User: The target is a HypC/HybG/HupF family hydrogenase formation chaperone from an Armatimonadota bacterium: MCLAVPMRVVKIEGVEAEVEQSGTKLRARIDLIDDVHEGDYVLVHAGFVIQKVDQREAVETLQLLEALGLEPTDLIPSVTNPSTTAHQFNGSRDADAMDN
The starting antibody Fv is: VH: DVQLQESGPSLVKPSQTLSLTCSVTGDSISSGLWSWIRKFPGNRLEYMGYVNLFDKTYYNPSLKSRISITRDTSKNQYYLDLNSVTTEDTATYYCANNFLDYWGQGTLVTVSA VL: DIVLTQSPATLSVTPGNSVSLSCRASQSVGSNLHWYQQKSHESPRLLIKYASELESGIPSRFRGRGRGTRFRLSINSVETEDFGMYFCQQSYTKLPTFGGGTKLEIK

Structure prediction before any mutation:
């Protein structure tokens, strides 16, 4: 099923953004469209942010998925092809102190 | 398993065009971003450019007048053309995926008279 | 362009000892800095992505830390298979750039 699930921009670093929905995090390029900011809702395709989505519309879409019994995480594009798509996070790690 | 493999001539004469092919197996190049990188003698790495899923390209400004990257999704291949080469273009050439986590084995291209 | 400066250029170590390699960026790259190993006659192998995330299949003796302009790669208890070149790479700008490398060699 090819539903577009809105994802929230959590962090922007240079030409990449971290986007999230329902605990699933992806990295995507943001240089195809203008004015992507933290807090925006976006659609991601093939490792790129392709569209911004109005927050109200994003919430309505997520509520519709819930009402239909669909889990957003099952519909989010994932890195099933590691050579072409947005990286899914394997988990957050902080830098540890290391002696030299 | 996703694999990338470079092919093309190992010797090119100055002023000619260096042409390389990257063949991708185990995945489709119809989406994502596909890169060329080279390593000079002395271990300096240089990112050369990419072609993406929309056939849009980006080239290192140092190469912009000489470089062309194209793809053929029906063959699952993408290509590097580097025009007007000199001996300073002698390097090992690599193809790689979007996040540079999969690389080809590399091919040494020597530019010599 | 963002210049990445790696130090030292060469690091000699006896297997079993620990080492730390440095990468400095000419401007902030956030956490968009990655580490690669390259052995003779091989292609680069990704070790650490996004400053501190260990790539799948990489031994846990490798650790990355840092943010902004200063980054370190640590190797706890160096093994003989670890000798080779190490490069940092930033993906913060549209043009990725690489550091000049650190050669890790047997003492």
Where does it sit?

Reply: Numbering each chain sequentially, the light chain covers the target's E13 to E16 turn, R27 and D31. The heavy chain meets the target's hydrophobic L32 and F48 and its S83 to H87 loop. Nothing here is measured: the structures are computed, and each effect is judged from the predicted interface.

User: What do heavy N52Q and light S31D do in the first trial?

Reply: They underperform the starting design in silico. Heavy N52 in CDR-H2 rests on target F48, and light S31 in CDR-L1 hydrogen-bonds to target E13. Aspartate might repel that glutamate, but the variant cannot be placed reliably.

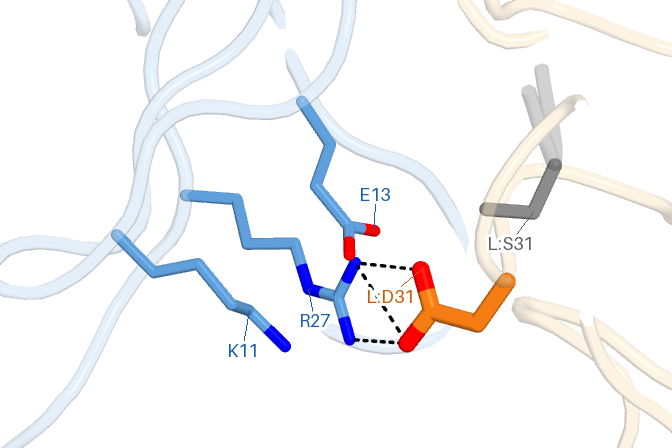
Light S31D near target K11, E13 and R27, with the old side chain gray, the new orange and target residues blue. In every panel, a dashed line is a polar contact in that particular model; the text follows the consensus of the predictions, so the two can differ.

User: And heavy L33T with light S52L?

Reply: The modelled interface deteriorates. Heavy L33 in CDR-H1 lies against target F48, while light S52 in CDR-L2 grazes target R93 to A95. Threonine offers less hydrophobic surface, though the new pose is too uncertain to confirm that explanation.

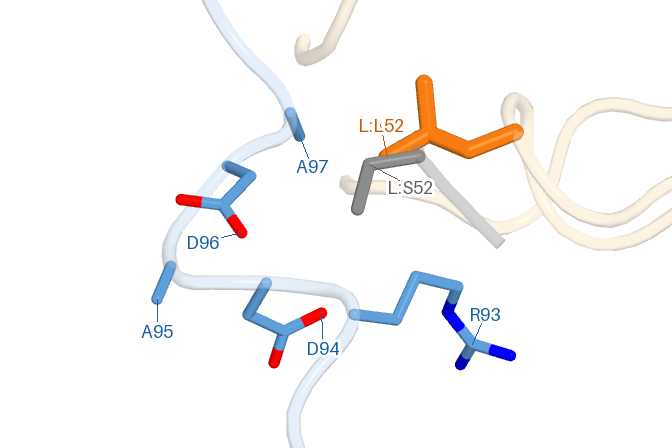
Light S52L near target R93 to A97.

User: What about heavy D27G and N97G?

Reply: Predicted binding is essentially unchanged, so neither is kept. In CDR-H1, G27 loses the hydrogen bond to target S83; in CDR-H3, G97 gives up only a faint contact. Heavy N98 now touches S83, perhaps compensating.

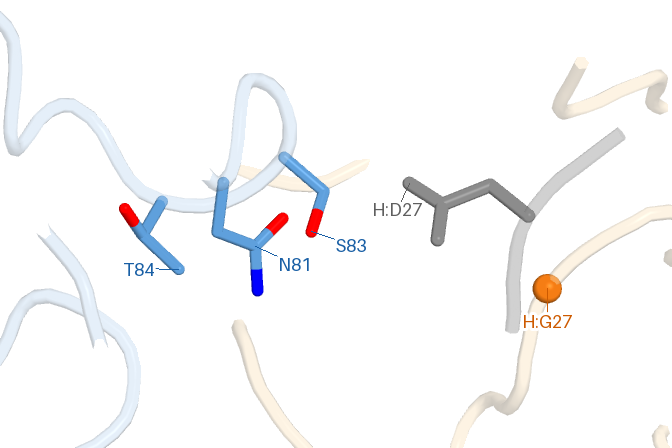
Heavy D27G near target N81, S83 and T84.

User: Next, heavy N52I and F99H?

Reply: This pair is predicted to boost binding and becomes the current lead. I52 keeps target F48 and adds L32, plausibly suiting that hydrophobic patch better than asparagine. In CDR-H3, H99 keeps target H87 but leaves A86. Heavy Y50 also gains a hydrogen bond to target R29. Neither substitution can be credited alone.

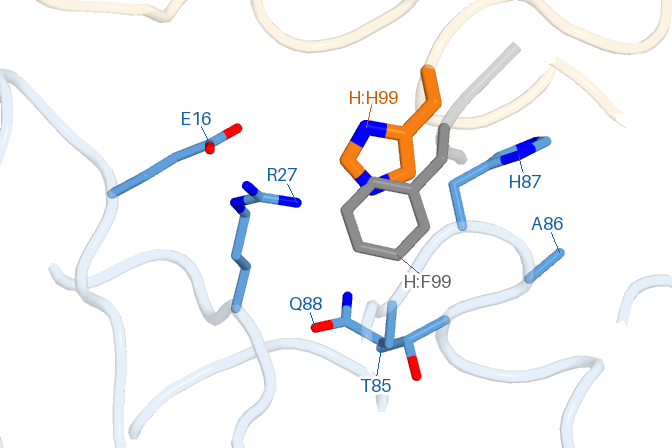
Heavy F99H near target E16, R27 and T85 to Q88.

User: How do heavy G32F and light N32Y fare?

Reply: They underperform the current lead by a wide margin in silico. Heavy F32 presses on target A46, which glycine only brushes. Light Y32 trades a hydrogen bond to target E13's backbone for packing against E13 and E16. The pose moves and heavy I52 loses target L32, suggesting too much bulk in one or both CDR1 loops.

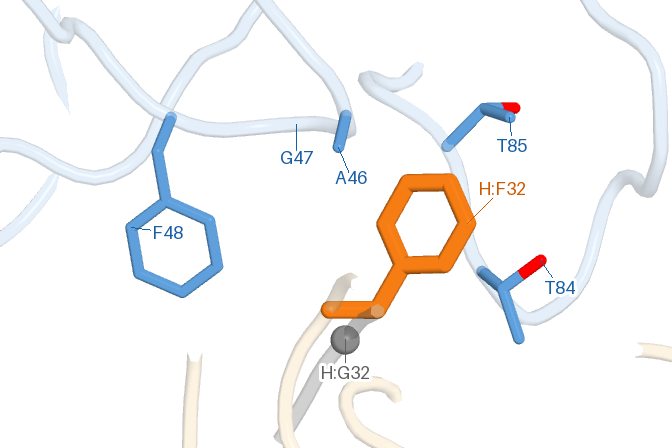
Heavy G32F near target A46 to F48, T84 and T85.

User: And heavy Y102P with light Y92L?

Reply: These are predicted to impair binding. Heavy position 102 stays off the target, and light L92 in CDR-L3 keeps tyrosine's contacts with target E13 to V15. However, the binder shifts, and light S31 and N32 each lose a backbone-mediated hydrogen bond to E13, which may explain the decline.

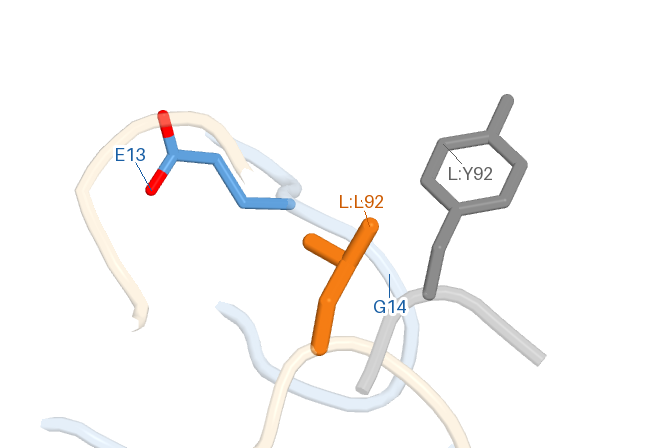
Light Y92L near target E13 and G14.

User: What follows from heavy S31V and light K94P?

Reply: The modelled interface deteriorates. Heavy V31 in CDR-H1 touches target A46, as serine does. In CDR-L3, light P94 contacts target V15 in place of D31. Removing a positive charge beside that aspartate may be the cost.

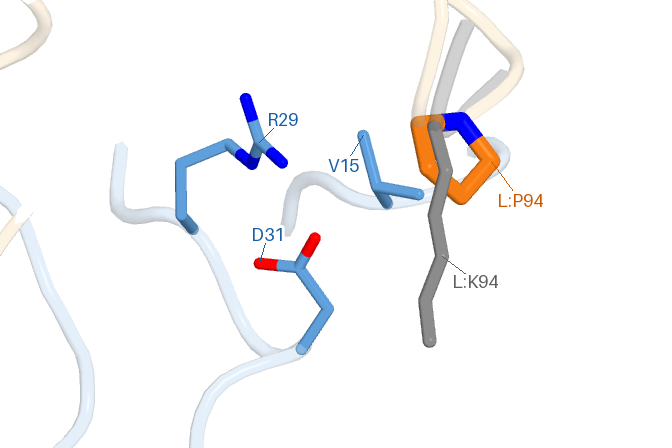
Light K94P near target V15, R29 and D31.

User: Light S52D and Y92F?

Reply: They perform on a par with the current lead in silico and are not kept. Position 52 has no lasting contact either way. F92 preserves the packing on target E13 and G14 and the backbone bond to V15, so tyrosine's hydroxyl seems dispensable.

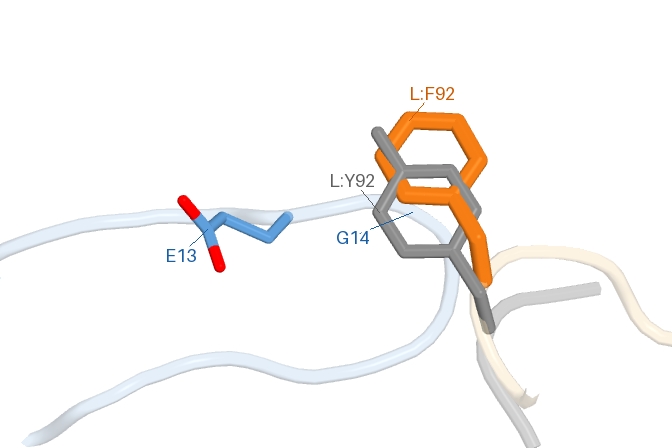
Light Y92F near target E13 and G14.

User: What about light G30N and T93M?

Reply: This trial is predicted to diminish binding. Before and after, these CDR-L1 and CDR-L3 positions only skim target E13 and V15. The pose changes, though, and light S31 loses its hydrogen bonds to E13, a plausible cause.

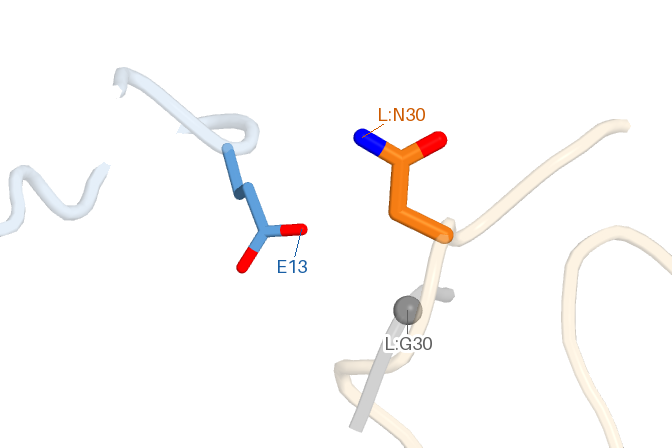
Light G30N near target E13.

User: And heavy S31D with light N32L?

Reply: The modelled interface improves, making this the current lead. Heavy D31 keeps target A46 and adds a hydrogen bond to H45, which valine cannot offer. Light L32 exchanges its hydrogen bond for packing on target E13 and E16. Tyrosine reaches those residues too, so leucine's smaller size may matter, but the partner substitutions differ.

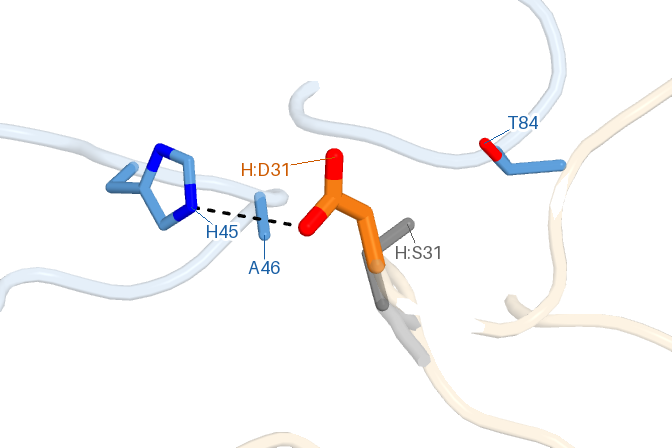
Heavy S31D near target H45, A46 and T84.

User: How do heavy L53N and light Y50F compare?

Reply: They are predicted to impair binding. In CDR-H2, N53 abandons leucine's contacts with target H45, A46 and F48. In CDR-L2, F50 lacks the hydroxyl that bonds to target E16. Light E53's salt bridge to target R27 also breaks. Either substitution could be responsible.

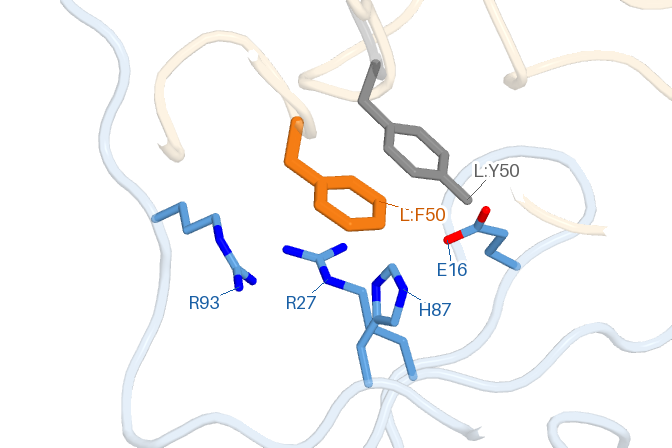
Light Y50F near target E16, R27, H87 and R93.

User: Heavy I29V and heavy Y50G?

Reply: The pair outperforms the current lead in silico and replaces it. Position 29 in CDR-H1 has no stable contact, and G50 in CDR-H2 surrenders the hydrogen bond to target R29. The binder resettles: heavy H99 bonds to target T85's backbone and touches A86, while light Y50 reaches target H87. Removing bulk may permit this fit.

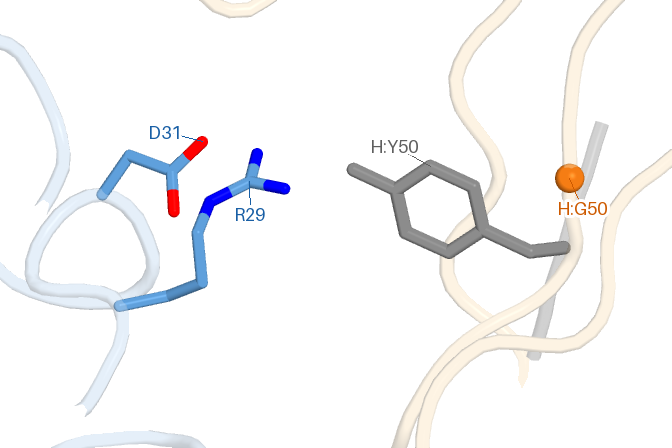
Heavy Y50G near target R29 and D31.

User: What about heavy L53M and D101L?

Reply: Predicted binding holds about level, and the current lead stays. M53 covers target L32, H45, A46 and F48 just as leucine does, while position 101 in CDR-H3 stays clear. Heavy N98 gains a bond to target A46's backbone, perhaps offsetting H99's lost bond to T85.

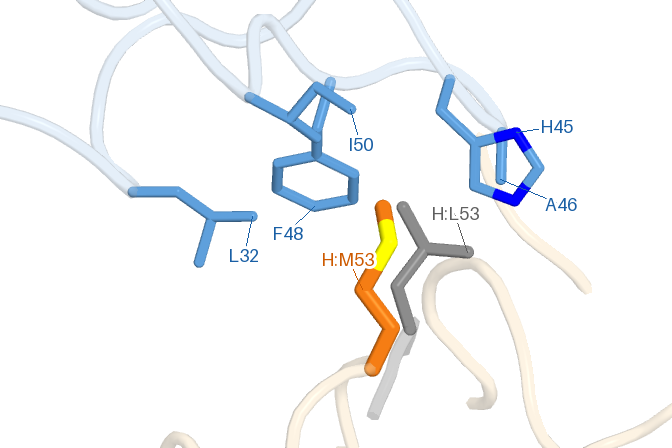
Heavy L53M near target L32, H45, A46, F48 and I50.

User: And heavy I52N with H99Y?

Reply: The modelled interface is about as good, so neither is adopted. N52 still touches target F48. Y99 keeps packing on target A86 and H87 and bonds to the R27 and H87 backbones instead of T85's. Heavy L53 loses some packing, but heavy F54 reaches target I50.

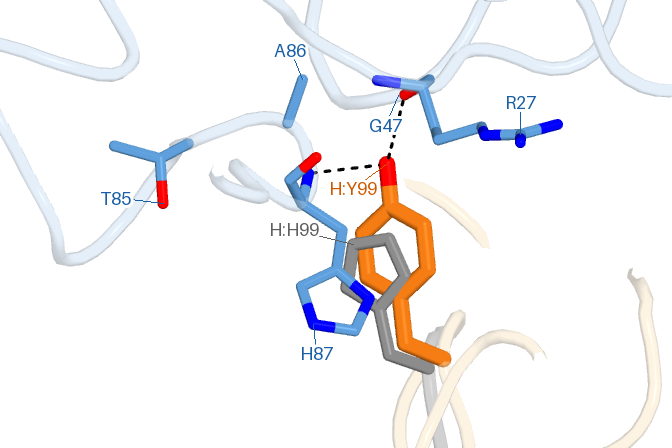
Heavy H99Y near target R27, G47 and T85 to H87.

User: What do light Y50F and Y92F do together?

Reply: They underperform in silico. F50 keeps target R27 but loses E16 and H87, whereas F92 retains its contacts. Since Y92F is tolerated in an earlier background, Y50's missing hydroxyl is the likelier cause.

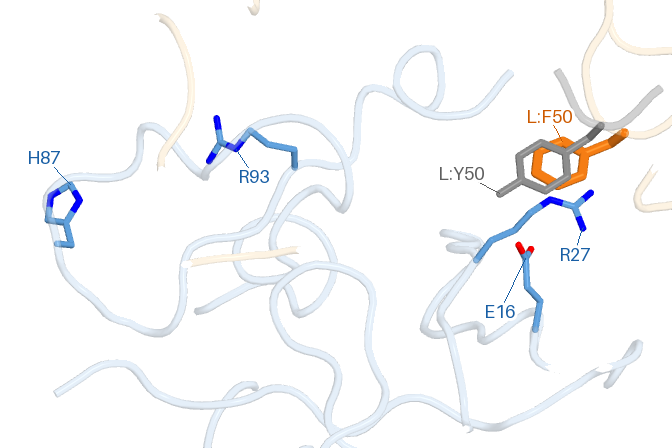
Light Y50F near target E16, R27, H87 and R93.

User: Which design is best overall?

Reply: The one carrying heavy I29V, S31D, Y50G, N52I and F99H with light N32L. It far outperforms the start in silico, although its predicted interface is only moderately confident.
Its sequence is: VH: DVQLQESGPSLVKPSQTLSLTCSVTGDSVSDGLWSWIRKFPGNRLEYMGGVILFDKTYYNPSLKSRISITRDTSKNQYYLDLNSVTTEDTATYYCANNHLDYWGQGTLVTVSA VL: DIVLTQSPATLSVTPGNSVSLSCRASQSVGSLLHWYQQKSHESPRLLIKYASELESGIPSRFRGRGRGTRFRLSINSVETEDFGMYFCQQSYTKLPTFGGGTKLEIK

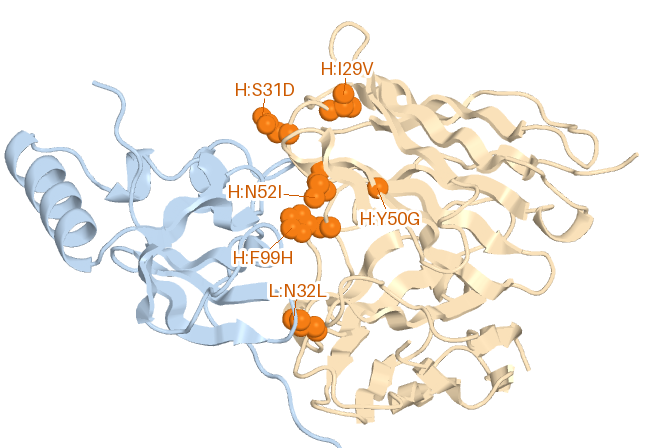
The final complex, with the target pale blue, the binder pale orange and changed side chains as orange spheres.

User: What does this target want from a binder?

Reply: At the target's acidic turn, the predictions favor hydrogen-bond donors, light S31 for E13 and light Y50 for E16, alongside leucine at light 32 and an aromatic ring at light 92. Complementary charges stay in place: light R67, E53 and K94 face target E13, R27 and D31, respectively.

Around target F48, they favor hydrophobic side chains at heavy 33 and 53, with heavy 52 more forgiving, and aspartate at heavy 31 for target H45. The target's T85 to H87 loop suits histidine or tyrosine at heavy 99, possibly helped by a small residue at heavy 50.

They argue against large rings at position 32 of both chains, acid at light 31, proline at light 94 and losing light Y50's hydroxyl. Because substitutions come in pairs, each single-position preference remains an inference.